A phenylalanine on a helix, flanked by hydrophobic side chains from neighbouring strands, marks this site on the target, a bacterial putative restriction endonuclease domain-containing protein. The binder is a nanobody. All structures and binding changes here are computed by a model, not measured.

Target sequence: MADAIEIDNTEEKRKFTYADYLKWEGPERYQLIKGEAYMMASPSVEHQAILRELTIHFGSWLRGKPCQVFSAPLDVRLFPKKDNSDDTVVQPDLLVVCDKSKLAKNSINGAPELVVEILSPSNTHKELFLKFQYYLEAGVKEYWIINPESKHVLVHLFEDGHITSALYKENAAISVSVLPGLVINLGEIW

Starting nanobody: QVQLVESGGGSVQAGGSLRLSCAASGQTSSIFLMGWFRQAPGKEREGVAALLTSVGYTYYADSVKGRFTVSLDNAKNTVYLQMNSLKPEDTALYYCAATTNFFFVPGAPSSYDYWGQGTQVTVSA

Predicted complex (target, then binder):
């Protein structure tokens, strides 16, 4: 899934909530990041092919196990409120949820344990900066950033205020930290 | 365009402490990560500590864990490296670094776009 393009909605910088988001009509899809709307660009074939292969690998391994994998489009409310006044709604390319209490009918309520984002040319620096920040604040434990051009995967692990990171090249094998025993062979996703 | 200026280097006896400062100026709002690197004569530049500017998550090299603390003063765009229990092997030229690149590894010099001039730390036995 291509990342959102920032939209300057008004001169007065109107702030939106999830309640506002639910009322929006039309073919365009959006993300909200602290009240600012970002329109999502259509993903490329390459982006979708990588997402497909990741979904197969995660989904096959998770069959019969308590954690679940999902791919976009799917709303994730990072800081959900019962009155829908929360203002941060994102659609990660792929996500893993192990805590079933986060599963709502039409959204994931709270941080997934793992998030995967596949970079696209439409990503803005501001969007990437803010999503990184709010994934960490919400409690994401494992964050994958995939660069299709270089065929590299950057994995960040977050624990108790610390970050550890590793860069994996085109054919490397990645052990998924939040899913012990799952290994993704990158040569199979490009 | 980001400029980084280090200060606080000097000489100290083993067991002592020093605090390094790195002031960032220019287009600092785009910085994801600020960190400290060091280079001893004849050795490669190595990562020491780093801090995510937005959320305060930290990275430390194994050799400095428990002895060094990285912190950020957002109001001054200044990152600090508190170095305690210094050892002669900590002697090096210390560099402040920053990156605006979303694709980074905190301990890898190649991840950083901006570098300071370096400040010398010398620890005598």
């Amino acid at each position: 899934m291509a990342d959102a393009i920032e939209i300057d909605n008004t001169e007065e910088k109107r702030k939106f909530t999830y309640a506002d988001y639910l009322k929006w009509e039309g073919p365009e899809r959006y993300q909200l990041i602290k009240g600012e709307a970002y329109m999502m660009a259509s993903p490329s074939v390459e982006h979708q092919a990588i997402l497909r292969e990741l979904t197969i690998h995660f989904g096959s391994w998770l069959r019969g196990k308590p954690c679940q994998v999902f791919s976009a489009p799917l709303d994730v409310r990072l800081f959900p409120k019962k009155d829908n006044s929360d203002d941060t709604v994102v659609q990660p390319d792929l996500l893993v949820v192990c805590d079933k209490s986060k599963l709502a009918k039409n959204s994931i309520n709270g941080a997934p344990e793992l998030v995967v984002e596949i970079l696209s040319p439409s990503n803005t620096h501001k969007e990437l900066f803010l999503k990184f920040q709010y994934y960490l604040e919400a409690g994401v434990k494992e964050y994958w950033i995939i660069n299709p051009e270089s065929k590299h995967v950057l994995v960040h692990l977050f624990e108790d205020g610390h970050i550890t990171s590793a860069l994996y090249k085109e054919n490397a094998a990645i052990s998924v930290s939040v899913l012990p025993g799952l290994v993704i062979n990158l040569g199979e996703i490009w | 365009q980001v400029q980084l200026v280090e200060s606080g280097g000097g000489s100290v006896q083993a067991g002592g402490s020093l605090r390094l400062s790195c002031a960032a100026s220019g287009q600092t709002s785009s910085i994801f990560l600020m960190g400290w690197f060091r280079q001893a004569p004849g050795k490669e530049r190595e990562g020491v500590a780093a801090l995510l500017t937005s959320v305060g998550y930290t990275y430390y090299a194994d050799s400095v864990k428990g002895r060094f603390t990285v912190s950020l003063d957002n109001a001054k765009n200044t990152v600090y490296l508190q170095m305690n229990s210094l050892k002669p092997e900590d002697t090096a030229l210390y560099y402040c670094a920053a990156t605006t690149n979303f694709f980074f590894v905190p301990g890898a010099p190649s991840s950083y776009d901006y570098w300071g001039q370096g400040t010398q730390v010398t620890v005598s036995a």

Numbering runs sequentially along each chain, without an antibody scheme. Residues discussed up to 106 are the binder's, and those from 119 onward are the target's.

That phenylalanine, target F132, initially meets binder L52 in CDR2 and F102 and F104 in CDR3. Binder F32 in CDR1 lies against the same helix, while T58 in CDR2 pairs its backbone with target G161 and I163. This design is the first running best.

## Variant 1

Q: What do F32L, T58I and P106I do together?

A: They bring a large predicted loss. L32 and I106 keep their predecessors' partners, but I58 loses the backbone pairing and a hydrogen bond to target H162. Neighbouring Y57 shifts from target L136 and F158 to I163. Disruption of CDR2 is a plausible cause, though T58I is not tested alone.

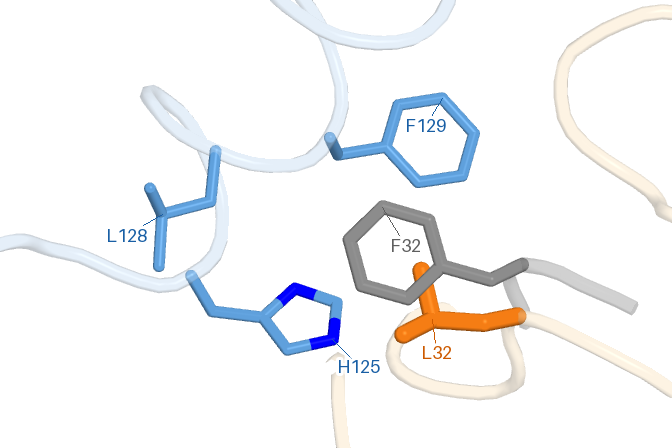
F32L beside target H125, L128 and F129, with the old side chain gray, the new one orange and target residues blue. In every panel, a dashed line is a polar contact in that particular model; the text follows the consensus of the predictions, so the two can differ.

## Variant 2

Q: How does the combination S54Y, F102W and F104K fare?

A: The modelled interface deteriorates sharply, and the nanobody cannot be placed reliably. Originally, S54 touches target Q133, while F102 and F104 both meet F132. Extra bulk or a charge beside that ring could be responsible.

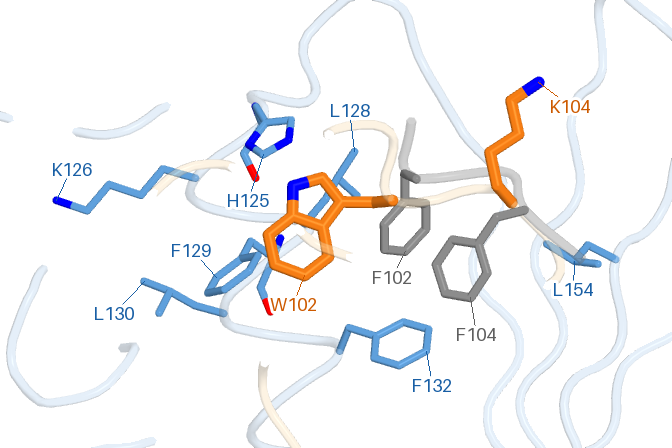
F102W and F104K, overlaid on the earlier design's pose, near target L128, F129, F132 and L154.

## Variant 3

Q: What follows from S54Q, F103L and F104M?

A: Predicted binding is essentially unchanged, so the starting design stays. Q54 still touches target Q133, and M104 keeps F132 and H156, suggesting that methionine can stand in for the ring. The smaller L103 retains only I145 and L154. New contacts elsewhere, including binder L52 with target I163, may compensate.

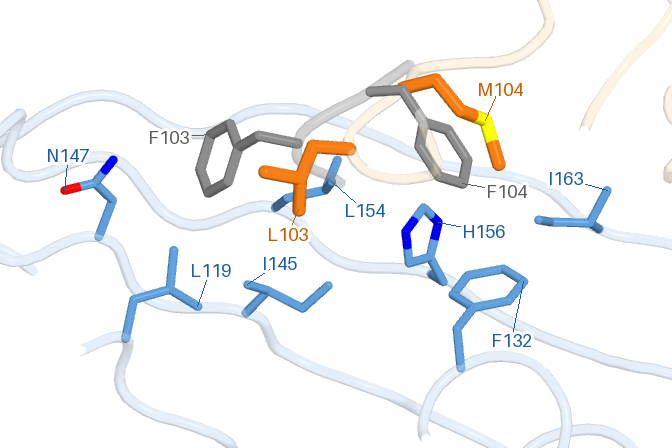
F103L and F104M among target F132, I145, L154 and H156.

## Variant 4

Q: What happens with I31W, L52W and T53V?

A: The predicted loss is large, with no dependable binding geometry. Beforehand, I31 only grazes target F129, T53 has no lasting partner, and L52 rests against F132. Tryptophan may crowd position 52, but the three effects cannot be separated.

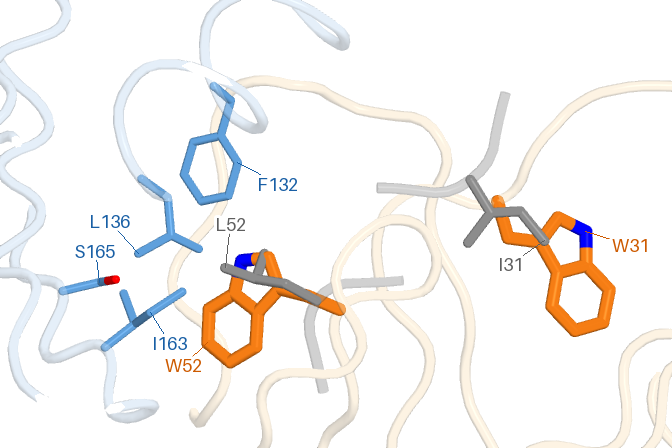
L52W and I31W with target F132, L136, I163 and S165.

## Variant 5

Q: What does L52H do alone?

A: The modelled interface deteriorates severely, leaving the binder's placement uncertain. Leucine offers target F132 a nonpolar surface, and the more polar, differently shaped histidine probably matches it poorly.

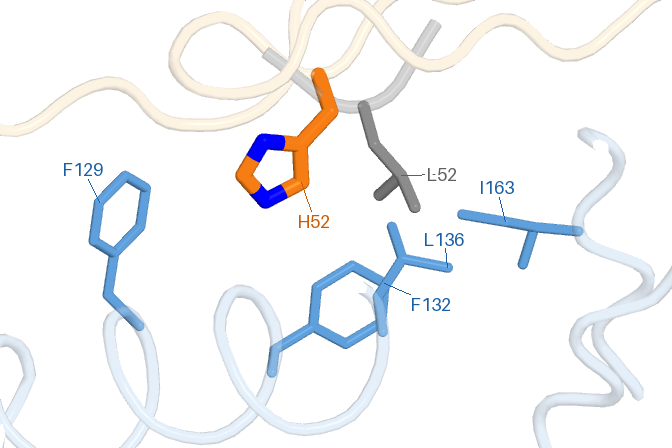
L52H near target F129, F132, L136 and I163.

## Variant 6

Q: How about L52M, Y57F and F104L?

A: A large predicted loss results, and no trustworthy complex emerges. All three side chains are hydrophobic, but two partners of target F132 change shape, and position 57 loses its hydroxyl while sitting by target F158, G161 and H162. Hydrophobicity alone seems insufficient.

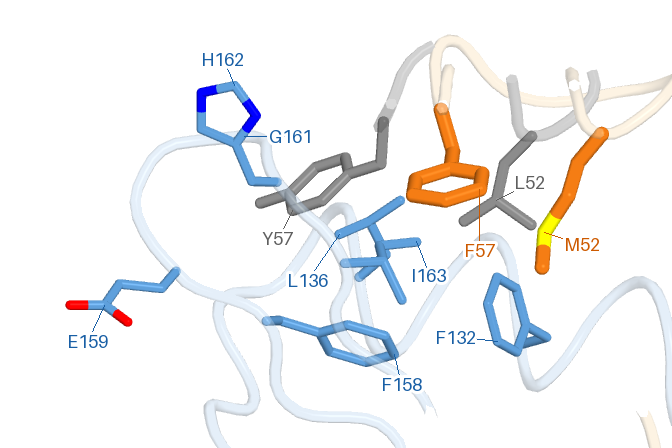
Y57F and L52M beside target F132, L136, F158 and H162.

## Variant 7

Q: What is the effect of F32L, N101D and F102Y?

A: The modelled interface improves, and all three mutations enter the running best. L32 leaves target H125, keeps F129 and reaches F132 and Q133. Y102 retains L128, F132 and I145, touches H125 and hydrogen-bonds to the backbone of H156. D101 only brushes H125. Tyrosine plausibly adds a polar anchor while preserving aromatic packing, although no single mutation can take the credit.

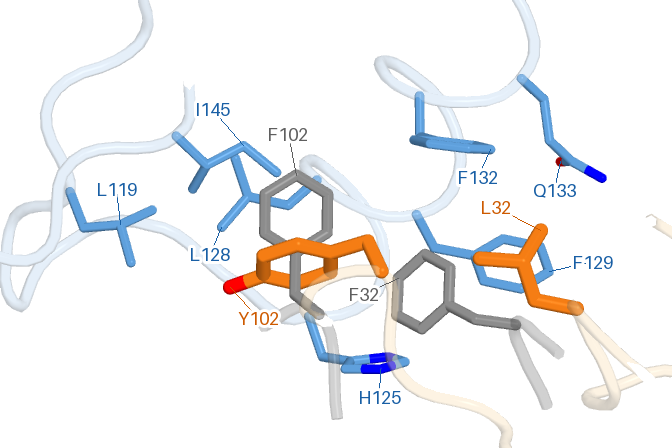
F102Y and F32L among target H125, L128, F129, F132, Q133 and I145.

## Variant 8

Q: What does F103W change?

A: It gives a predicted gain and is carried forward. In the design it replaces, F103 of CDR3 lies on target I145, L154 and L167. Tryptophan keeps these and extends to N147 and H152. Its broader ring probably covers this strand surface more fully, and as the only mutation it accounts for the gain.

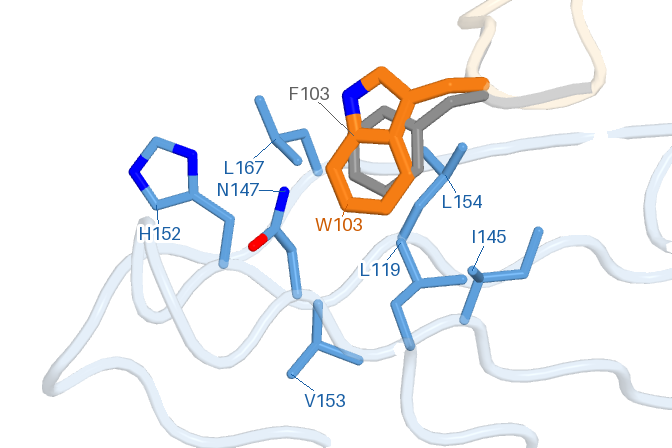
F103W against target I145, N147, H152, L154 and L167.

## Variant 9

Q: How does S54N compare with the running best?

A: The modelled interface holds level, and serine stays. S54, in CDR2, skims target Q133 and L136, whereas asparagine hydrogen-bonds to the backbone of Q133. A peripheral bond like this may do little more than replace one with water.

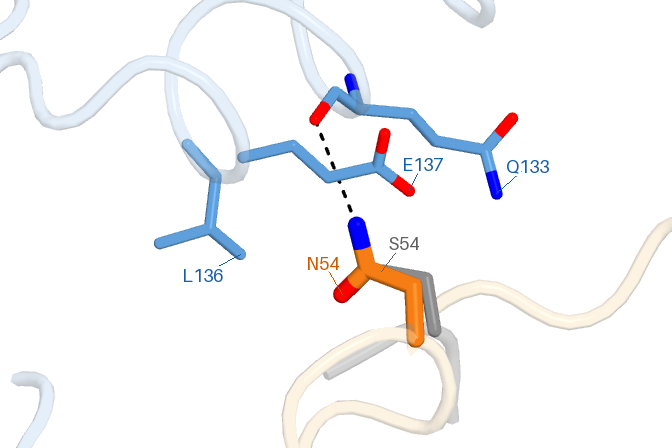
S54N beside target Q133, L136 and E137.

## Variant 10

Q: What comes of F104K by itself?

A: Predicted binding suffers a large loss, and the model settles on no reliable arrangement. F104 sits against target F132, H156 and I163. Lysine removes the ring and probably puts a charge where it is poorly solvated.

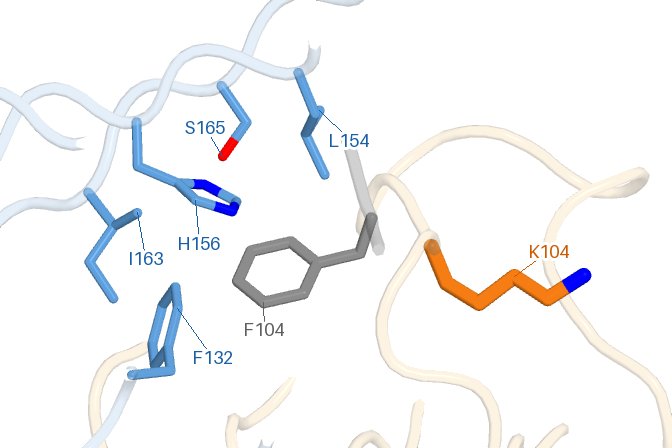
F104K near target F132, H156 and I163.

## Variant 11

Q: Where do Y57W, T100I and F104V lead?

A: To a predicted loss. W57 reaches further, adding target E159 and I163, and I100 preserves the backbone hydrogen bond with H125. However, the short V104 makes only glancing contact with F132 and H156, and binder Y102 loses its F132 packing and H156 bond. Loosening the centre may outweigh the extra coverage at the edge.

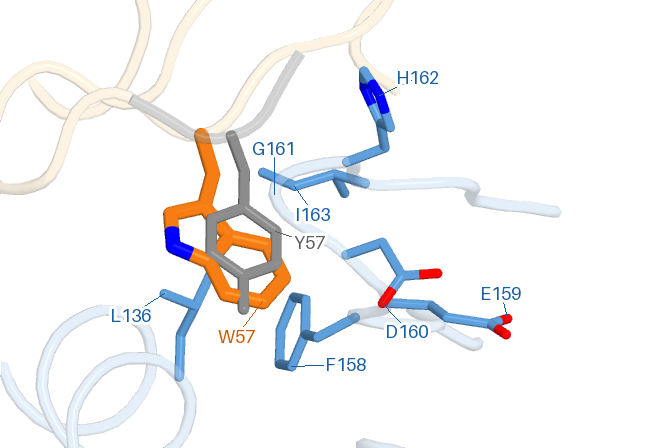
Y57W with target L136, F158, E159, H162 and I163.

## Variant 12

Q: What is the result of L32E?

A: The modelled interface deteriorates. Glutamate keeps target F129 but gives up F132 and Q133, while binder Y102 loses F132, I145 and its bond to H156. A carboxylate appears ill suited to this aromatic helix face, and the disturbance seems to spread to CDR3.

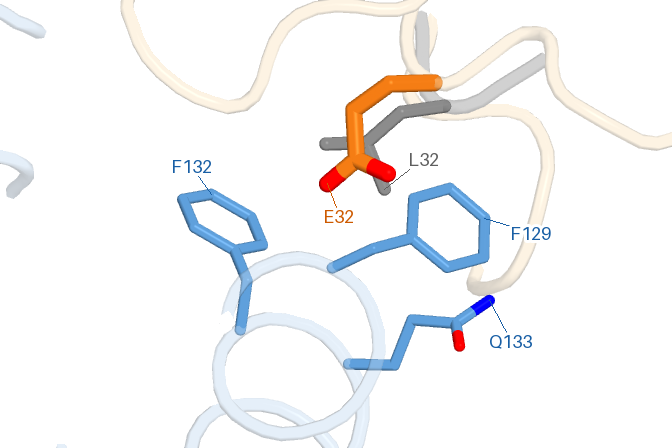
L32E beside target F129, F132 and Q133.

## Variant 13

Q: How do Y57W, T58N and P106L play out?

A: The predicted loss is large. W57 adds target I163, and position 106 moves from S165 to I163. N58 preserves the backbone pairing but lacks threonine's bond to H162. In CDR3, T100 and Y102 lose their hydrogen bonds, and Y102 leaves F132. These losses may matter, but the contacts do not reveal which mutation causes them.

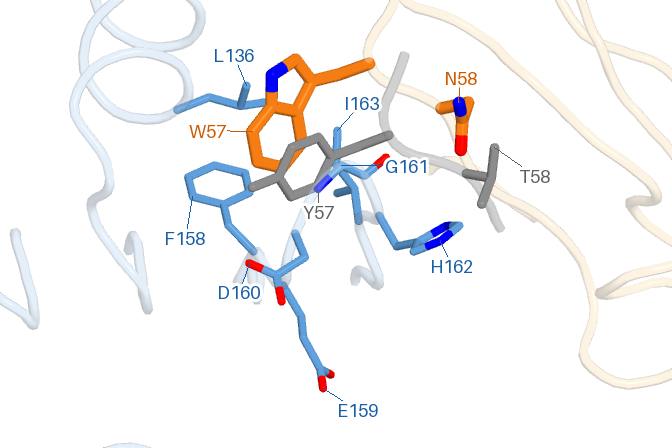
Y57W and T58N along target F158, G161, H162 and I163.

## Variant 14

Q: What happens with F104R?

A: The modelled interface deteriorates drastically, with no credible placement of the nanobody. Arginine has a flat end group but, like lysine, is charged. Both single mutations suggest that the patch formed by target F132, H156 and I163 prefers a nonpolar partner.

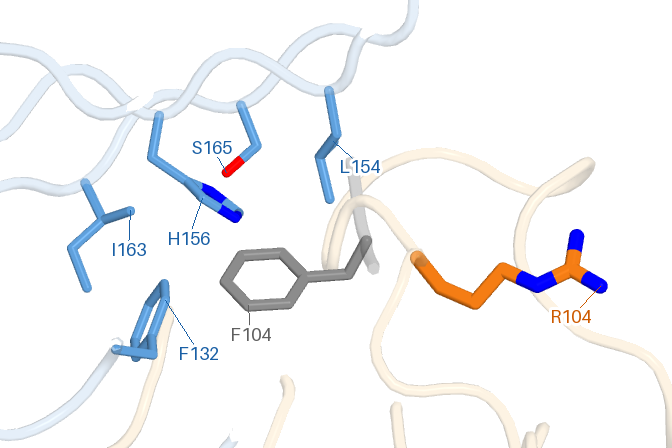
F104R near target F132, H156 and I163.

## Variant 15

Q: What do L32Y, Y57G and W103A produce?

A: A large predicted loss. Y32 holds only target F129. G57 has no side chain to lay across L136 and F158, and A103 scarcely reaches L154. Stripping two aromatic rings from the interface probably costs much of its packing, though their shares are unknown.

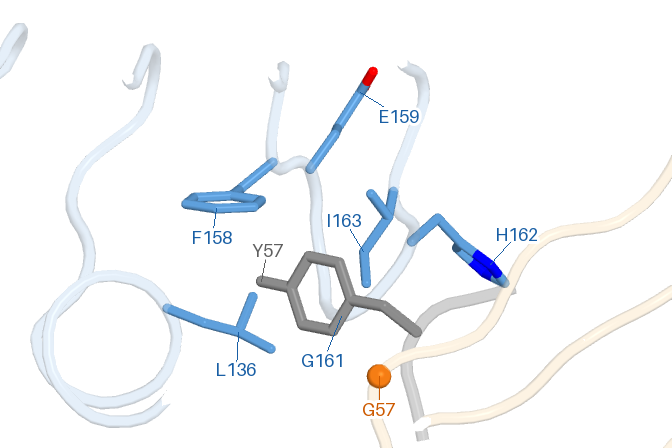
Y57G beside target L136, F158, G161 and H162.

## Variant 16

Q: How does the design respond to L32G, Y59H and W103F?

A: Its modelled interface deteriorates greatly, and the bound arrangement becomes uncertain. Glycine removes the side chain facing target F129, F132 and Q133, and W103F reverses an earlier predicted gain. Y59 has only faint contact with I163. Since earlier designs tolerate F103, that reversal is unlikely to explain everything.

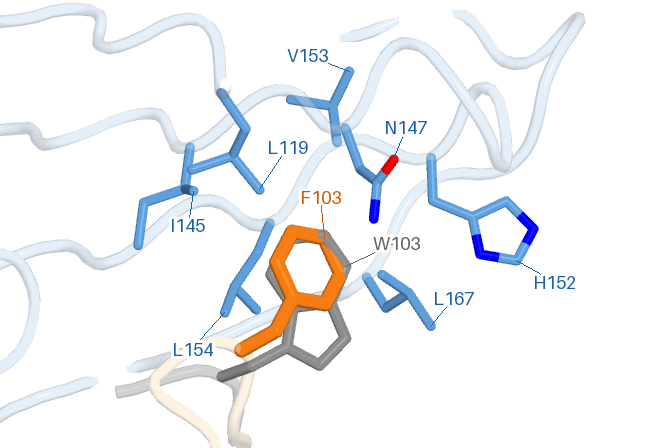
W103F against target I145, N147, H152, L154 and L167.

## What this target wants

The overall best is variant 8, carrying F32L, N101D, F102Y and F103W. It shows a large predicted gain over the start, and its interface is modelled with confidence.

Final nanobody: QVQLVESGGGSVQAGGSLRLSCAASGQTSSILLMGWFRQAPGKEREGVAALLTSVGYTYYADSVKGRFTVSLDNAKNTVYLQMNSLKPEDTALYYCAATTDYWFVPGAPSSYDYWGQGTQVTVSA

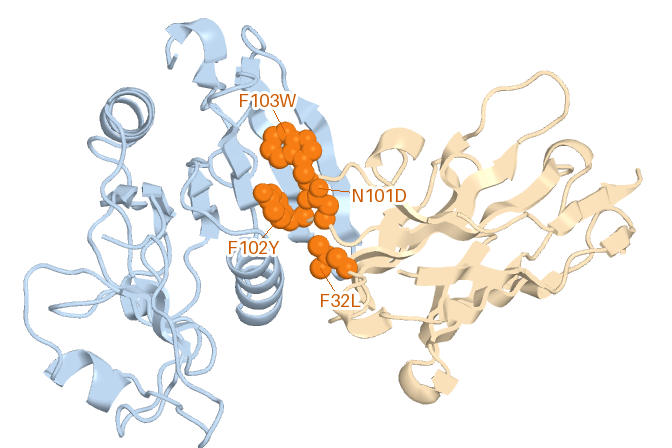
The whole final complex, with the target pale blue, the binder pale orange and side chains that differ from the start as orange spheres.

The predictions favor a fitted, largely nonpolar collar around target F132, made of binder L32, L52, Y102 and F104, with Y102 also bonding to the backbone of target H156. At position 103 they favor tryptophan, spread over the strand surface around target I145, L154 and L167. In CDR2, they favor keeping Y57 against target L136 and F158, and T58 bonded to G161, H162 and I163, although that evidence comes from combined mutations.

They argue most directly against positive charge at 104, glutamate at 32 and histidine at 52. Combinations that cut positions 32, 57 or 103 down to glycine or alanine also fare poorly. Position 54 accepts another small polar residue, but an added hydrogen bond there brings no predicted gain.